# Editing a nanobody against a CopG family ribbon-helix-helix protein

The target is a ribbon-helix-helix protein of the CopG family from an Anaerolineae bacterium.

Target sequence: MKMAEATRQLNIRIPESLIEELERIATEEQMDRTSVARKLLIEGVHRWRLAHALRLYEQGRITKERAAEMAGVSIYEILDELRQRGTVAQYGLEELREDLTLLRQRYRSK

Starting nanobody, numbered sequentially rather than by an antibody scheme: DVQLVESGGGLVQAGGSLRVSCAASGRTDDIKTVGWFRQAPGKEREFVAAIILSYDLTYYADSVKGRFTISRDSAKNTVYLQMNSLKPEDTAVYYCAAGHYRSFFLVRREYGYQYWGQGTQVTVSS

This is the structural model for those sequences.
Amino acid sequence: MKMAEATRQLNIRIPESLIEELERIATEEQMDRTSVARKLLIEGVHRWRLAHALRLYEQGRITKERAAEMAGVSIYEILDELRQRGTVAQYGLEELREDLTLLRQRYRSK
Amino acid sequence: DVQLVESGGGLVQAGGSLRVSCAASGRTDDIKTVGWFRQAPGKEREFVAAIILSYDLTYYADSVKGRFTISRDSAKNTVYLQMNSLKPEDTAVYYCAAGHYRSFFLVRREYGYQYWGQGTQVTVSS
């Protein structure tokens, strides 16, 4: 089983009001402030990676499969994001048929 | 190539505590995330908790937040779920799952996990 990755210090200054927000979040989530900040930063990097991959897909530069690979998620997560965003302008007819088949399988097997 | 074995289930009174364990063996280097799911009779399996190992990040279903704690012992290739303040509604078979992704987008999704244990029964009586 993998150990946690080695860490290095990141030295940044942030606004006082954001510190206060982190403290409020820490109380609500029952975490310490440093753990909240670290978690949100890691999630932010992952959100950026997903958004970047989706932009490249929407520009026609990569496939849905490559976007999933770049974002480190499954193809189902890419399809969910496209559905939630309402982004359909880059679909061809055959791609749409394939996506609908995958979604029907997901919901039908529930 | 990865085997997961749950243990530690049993019968406990409401308000009590129980710790379940998930021991991993085989090619454990490929495991990035370990999750706990549960299935009550007549219900669909639902997410309980997960840990992304390399980040040491934890996630919980709202229904268990504040009562359950996921942890790990990497030297023993084991992940634990400490369950406190147990309720009859927590009665279920608890499954350990392991997956290749380390993205928080997938920790709550069954399809984020490629390996599954056999489950351990937890019964909470009133």

All structures and effects on binding described here come from computational prediction, not from laboratory measurement.

## Variant 1

Against the target, V34->F/S54->H/F104->N makes for a far worse predicted binder than the starting nanobody, which remains the baseline. In that baseline, the binder's S54 in CDR2 lies against target E5, backbone hydrogen-bonded to backbone, and its F104 in CDR3 rests on target E43, H46 and R47. Binder V34 only grazes target M1. The variant has no reliable placement, so its contacts are unknown. Losing the broad phenylalanine ring is one plausible cause.

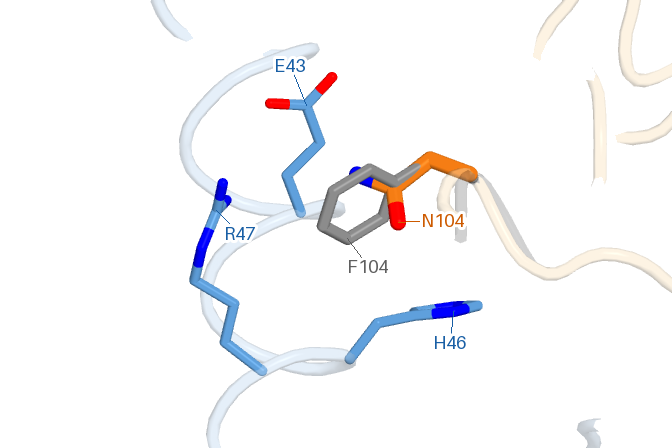
F104->N near target E43, H46 and R47, overlaid on the baseline pose, with the old side chain gray, the new one orange and target residues blue. In every panel, a dashed line is a polar contact in that particular model; the text follows the consensus of the predictions, so the two can differ.

## Variant 2

When Y55->R/D56->S/Y59->L is introduced into the baseline, predicted binding declines sharply, and no dependable pose emerges. Both CDR2 tyrosines combine packing with hydrogen bonding: Y55 covers target I42 and H46 and bonds to H46, while Y59 lies on target K39 and bonds to E43. Leucine cannot supply that bond, and arginine would bring positive charge near target R38. Binder D56 had little contact to lose.

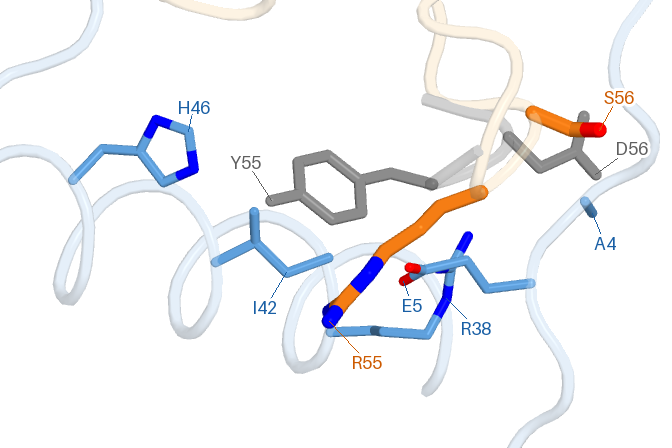
Y55->R/D56->S overlaid on the baseline pose, near target E5, R38, I42 and H46.

## Variant 3

The sequence containing S54->H/L57->A is predicted to bind the target far more loosely, again without a trustworthy pose. The binder's L57 sits against target K39 and I42, a surface that alanine is probably too short to cover. Histidine may also crowd the close backbone pairing of binder position 54 with target E5, but the two effects cannot be separated.

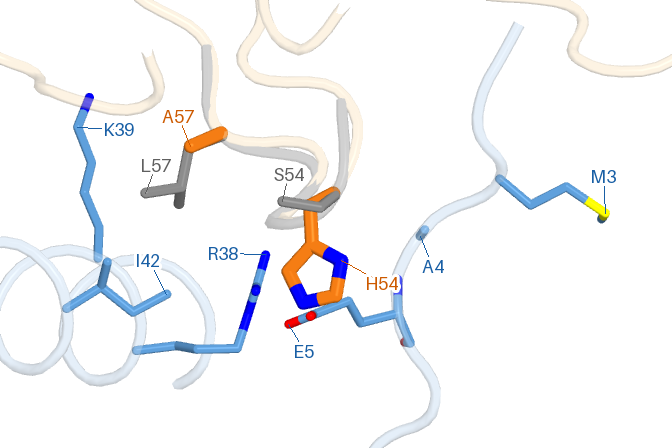
S54->H/L57->A overlaid on the baseline pose, near target E5, R38, K39 and I42.

## Variant 4

Against the target, I31->D/F104->R/Y111->N makes for a much worse modelled binder, with no convincing placement. Binder I31 hardly reaches the target, but the other edits remove CDR3 rings: F104 from the target helix bearing H46, and Y111 from target Y76 and E77. Arginine at 104 would also approach target R47, although the loss of aromatic surface could be explanation enough.

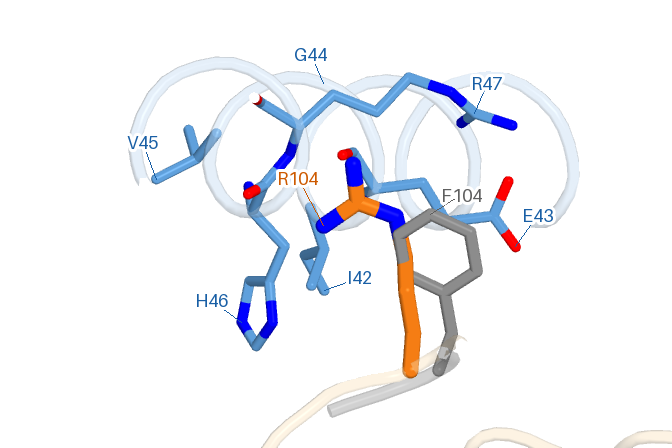
F104->R overlaid on the baseline pose, beside target residues I42 through R47.

## Variant 5

When S54->Y/Y55->K/F105->M enters the baseline, predicted binding falls steeply and the pose becomes uncertain. The binder's F105 spans target H46, R47, L50, V73 and E77. Methionine keeps its hydrophobic character but lacks its flat, rigid face. With the ring at binder position 55 also gone and position 54 enlarged, no single edit can be blamed.

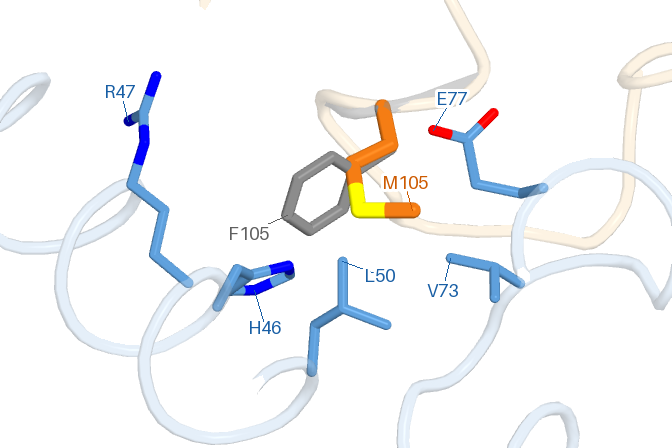
F105->M overlaid on the baseline pose, among target H46, R47, L50, V73 and E77.

## Variant 6

The sequence containing L53->Y/Y55->I/R109->K is expected to bind much more loosely and cannot be placed reliably. In the baseline, binder L53 nestles against target M1, while binder R109 only brushes target E77. Arginine, lysine and now isoleucine at binder position 55 have all accompanied a lost pose. This suggests that target H46 suits a hydrogen-bonding ring, though other edits were always present.

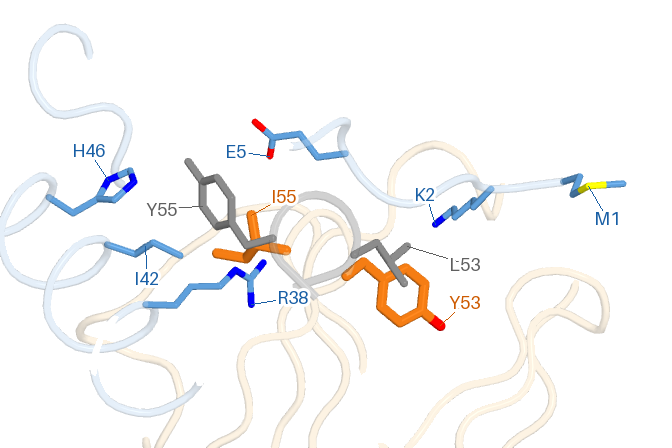
L53->Y/Y55->I with target M1, K2, E5, R38, I42 and H46.

## Variant 7

Against the target, D30->S/L57->I/R102->Y makes for a better predicted binder, which becomes the baseline. Binder position 30 has no lasting contact either way, and I57 covers target K39 and I42 just as leucine did.

The clearest change is in CDR3. Binder R102 gives up a salt bridge to target E5, while Y102 lies against target H46 and forms a backbone hydrogen bond with target G72. Nearby, binder F104 trades target R47 for I42, and F105 leaves target V73. Aromatic packing may be worth more here than the charge pair, although the gain belongs to the edits together.

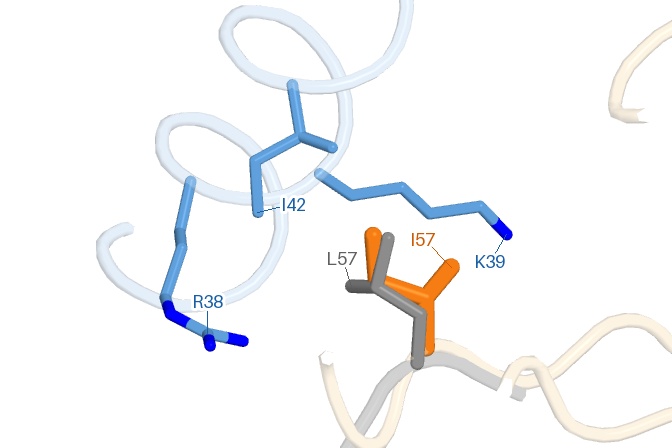
L57->I beside target R38, K39 and I42.

## Variant 8

When L53->G/Q114->S is introduced, predicted binding declines, and the baseline stands. Glycine removes the side chain that met target M1. Binder T28 also loses its hydrogen bond to that residue, and binder N77 its packing, so leucine probably helps seat the target's N-terminus. Binder S114 offers only a glancing contact with target R106, where glutamine had no steady partner.

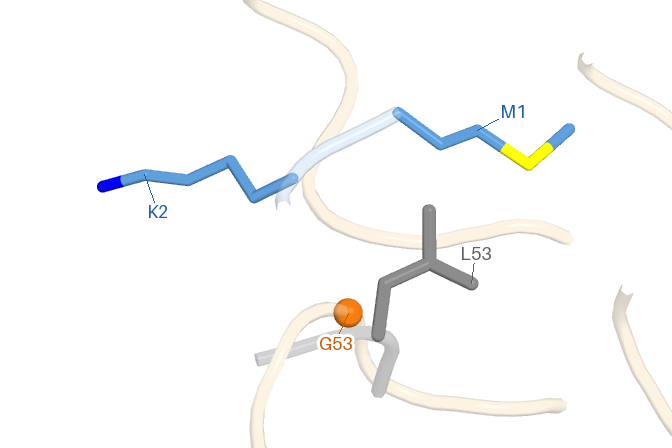
L53->G next to target M1 and K2.

## Variant 9

The sequence containing L106->S/Q114->D is predicted to bind more tightly and becomes the baseline. Binder L106 had rested on target Y76 and E77; serine instead hydrogen-bonds to E77, giving the carboxylate a polar partner. Binder D114 adds a salt bridge with target R106. Elsewhere, binder Y111 gains packing on target E77 and a hydrogen bond to D80, and binder D29 bonds to the backbone of target M1. Both edits are chemically sensible, and neither is tested alone.

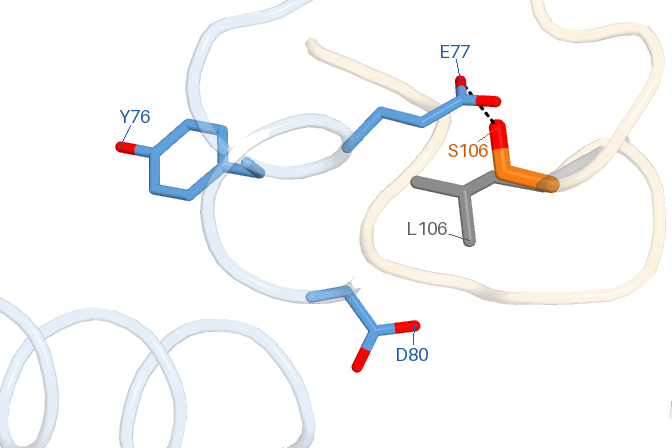
L106->S beside target Y76, E77 and D80.

## Variant 10

Against the target, T28->V/D114->Y makes for an essentially unchanged predicted binder, so the baseline is kept. Valine in CDR1 settles against target M1, which threonine only skimmed in this baseline. Tyrosine loses the salt bridge to target R106 and finds no steady replacement. Either the changes offset each other or that bridge contributes little.

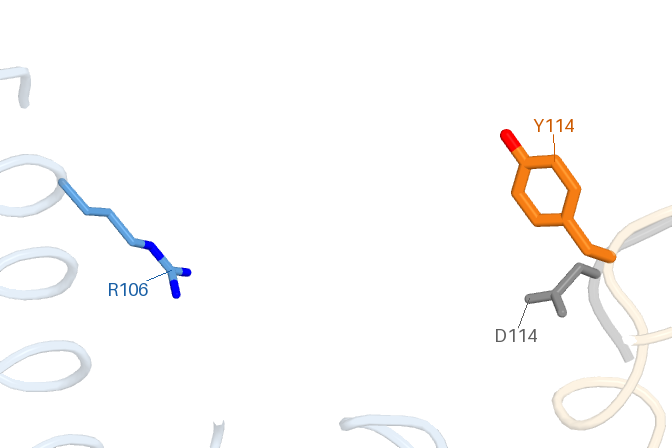
D114->Y near target R106.

## Variant 11

When Y59->H/F105->I is introduced, modelled binding weakens, and the edits are dropped. The shorter histidine scarcely reaches target K39 and E43, losing tyrosine's packing and hydrogen bond. Isoleucine leaves target H46 and R47 and only grazes E77 and E81. Binder Y102 also loses its bond to target G72. A new hydrogen bond from binder S103 to target E77 apparently does not compensate.

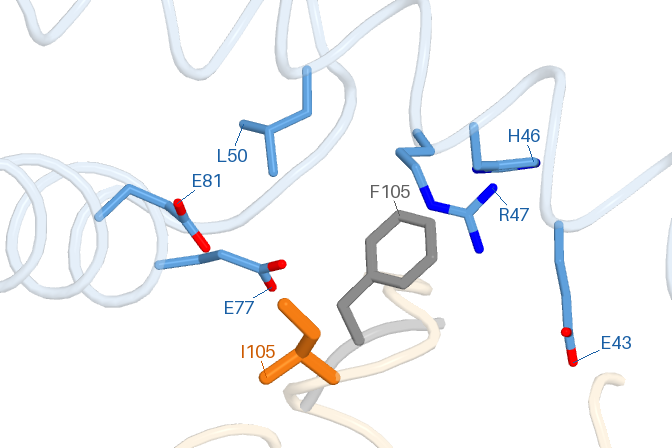
F105->I among target E43, H46, R47, L50, E77 and E81.

## Variant 12

The sequence containing F104->W/S106->G/R109->H is predicted to bind far more loosely and is set aside. Tryptophan keeps target I42 and H46, leaves E43, and hydrogen-bonds to H46 and, through its backbone, E77. Glycine loses serine's bond to target E77, while histidine packs against target Y107. Meanwhile, binder Y55 and Y102 both lose their packing on target H46, and Y102 its bond to G72. The larger ring may displace its neighbours, so new contacts can come at the expense of existing ones.

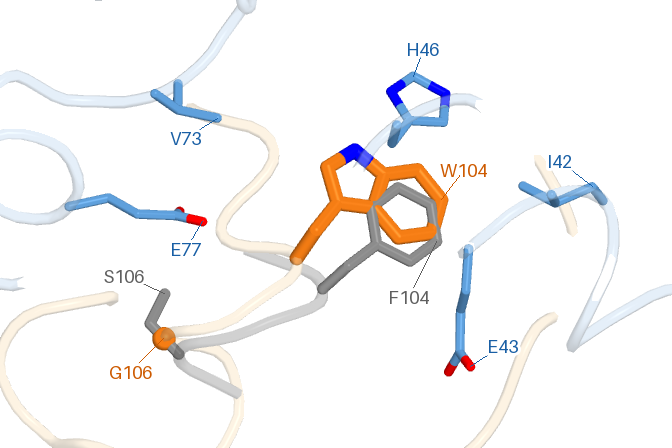
F104->W/S106->G with target I42, E43, H46, V73 and E77.

## Variant 13

Against the target, Y59->R/F105->W makes for a far worse predicted binder, leaving the baseline in place. Arginine forms a salt bridge with target E43, but it gives up tyrosine's packing and sits close to the positive target K39. Tryptophan retains target H46 and R47 and adds L50. Charge repulsion is a plausible cost, though the contacts do not fully explain so large a drop.

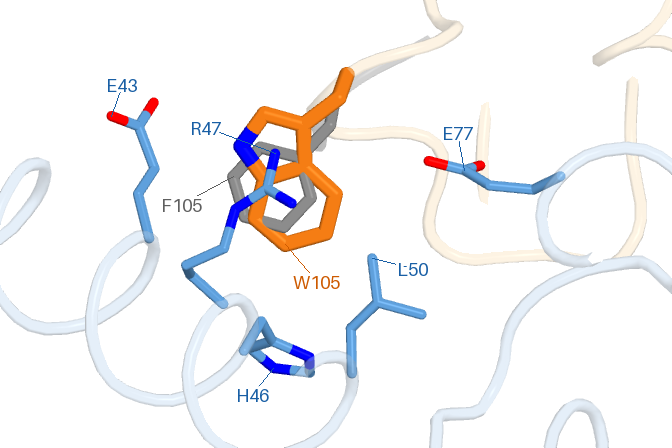
F105->W among target E43, H46, R47, L50 and E77.

## Variant 14

When S103->T/V107->Y is introduced, predicted binding improves, and this variant becomes the baseline. Binder S103 had only brushed target E77, and V107 had no steady contact. Neither new side chain has one, and binder D29 loses its bond to target M1. The contacts do not explain the gain; an effect on the shape of CDR3 is possible.

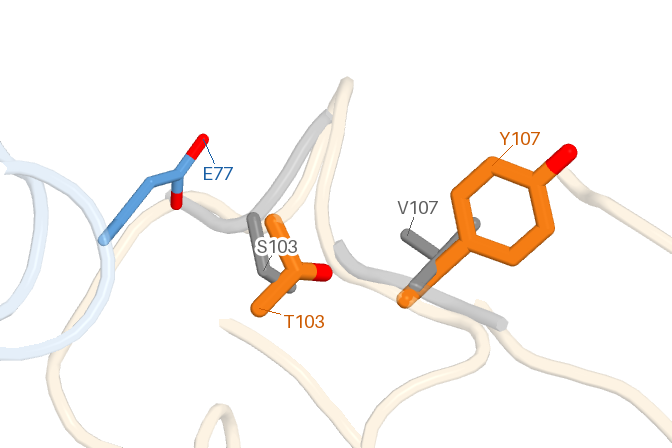
S103->T/V107->Y with target E77.

## Variant 15

The sequence containing F104->L/Y111->F is expected to bind more loosely, so the baseline holds. Leucine keeps target H46 but no longer covers I42 and E43. Phenylalanine preserves the packing of binder Y111 on target Y76, E77, D80, R106 and Y107, but without a hydroxyl it cannot hydrogen-bond to D80. Both edits look conservative, yet each removes a specific interaction that may matter.

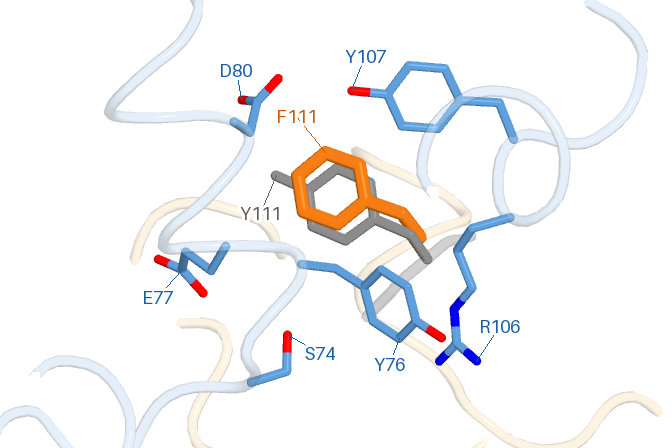
Y111->F among target S74, Y76, E77, D80, R106 and Y107.

## Variant 16

Against the target, D29->I/Y59->R/E110->W makes for a much worse predicted binder and is not retained. Binder positions 29 and 110 have at most faint contacts before and after. Arginine again pairs with target E43 near the like charge of K39, this time also packing against that lysine. Binder Y113 and D114 lose their bonds to target R106. Arginine at 59 has now accompanied a large drop with different partners, which points to a poor fit without proving it.

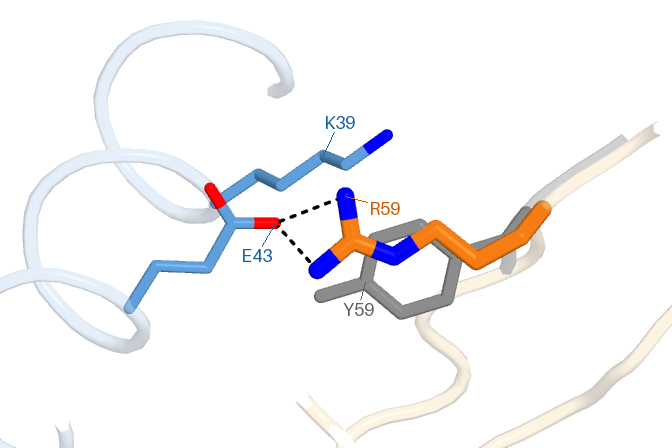
Y59->R beside target K39 and E43.

## Variant 17

When L53->D/Y102->G/R109->V is introduced, predicted binding declines sharply, and the baseline stays. Aspartate abandons target M1, and neighbouring binder S54 loses its hold on target E5. Glycine loses the packing on target H46 and G72, along with the backbone bond to G72. Valine escapes the like charge of target R83 but forfeits arginine's hydrogen bond to target Y107. Binder F105 gains target L50 and V73, apparently too little to offset these losses.

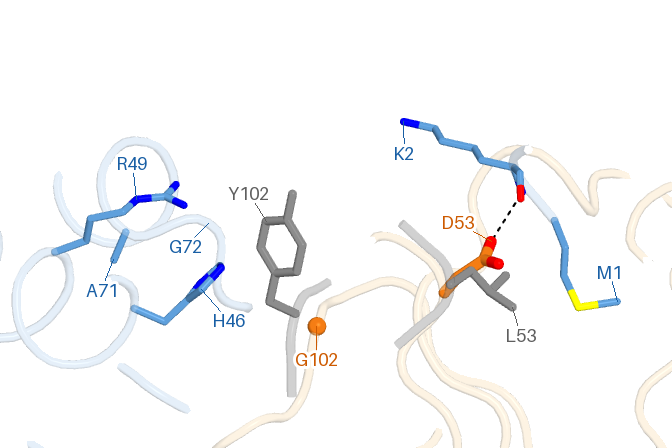
L53->D/Y102->G with target M1, K2, H46, R49, A71 and G72.

## The best design and what the target wants

Variant 14 is the best design overall. It carries D30->S/L57->I/R102->Y, L106->S/Q114->D and S103->T/V107->Y, has a confidently modelled interface, and is predicted to bind far better than the starting nanobody.

Final sequence: DVQLVESGGGLVQAGGSLRVSCAASGRTDSIKTVGWFRQAPGKEREFVAAIILSYDITYYADSVKGRFTISRDSAKNTVYLQMNSLKPEDTAVYYCAAGHYYTFFSYRREYGYDYWGQGTQVTVSS

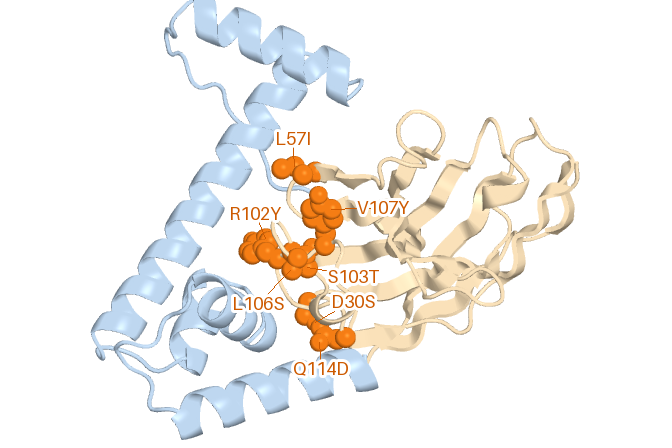
The final complex, with the target pale blue, the binder pale orange and side chains that differ from the start as orange spheres.

Since edits always came in groups, the preferences at individual positions are inferences. The predictions favor aromatic side chains along the target helix from K39 to R47, especially around H46: tyrosine at binder positions 55, 59 and 102, and phenylalanine at 104 and 105. Leucine or isoleucine at binder position 57 covers target K39 and I42.

At the target's N-terminus, they favor binder L53 against M1 and a small S54 beside E5. The acidic target residues E77 and D80 suit hydroxyl groups, supplied by binder S106 and Y111. Aspartate at binder position 114 complements target R106 but may be dispensable, while binder T103 and Y107 are favored together for reasons the contacts leave open.

The predictions argue against enlarging binder position 54, stripping the hydrophobic side chain from 53 or 57, and placing positive charge at 55, 59 or 104, beside the target's basic residues. Above all, they favor keeping the rings that line the interface: every variant that replaced one fared worse, even when the replacement was a larger ring.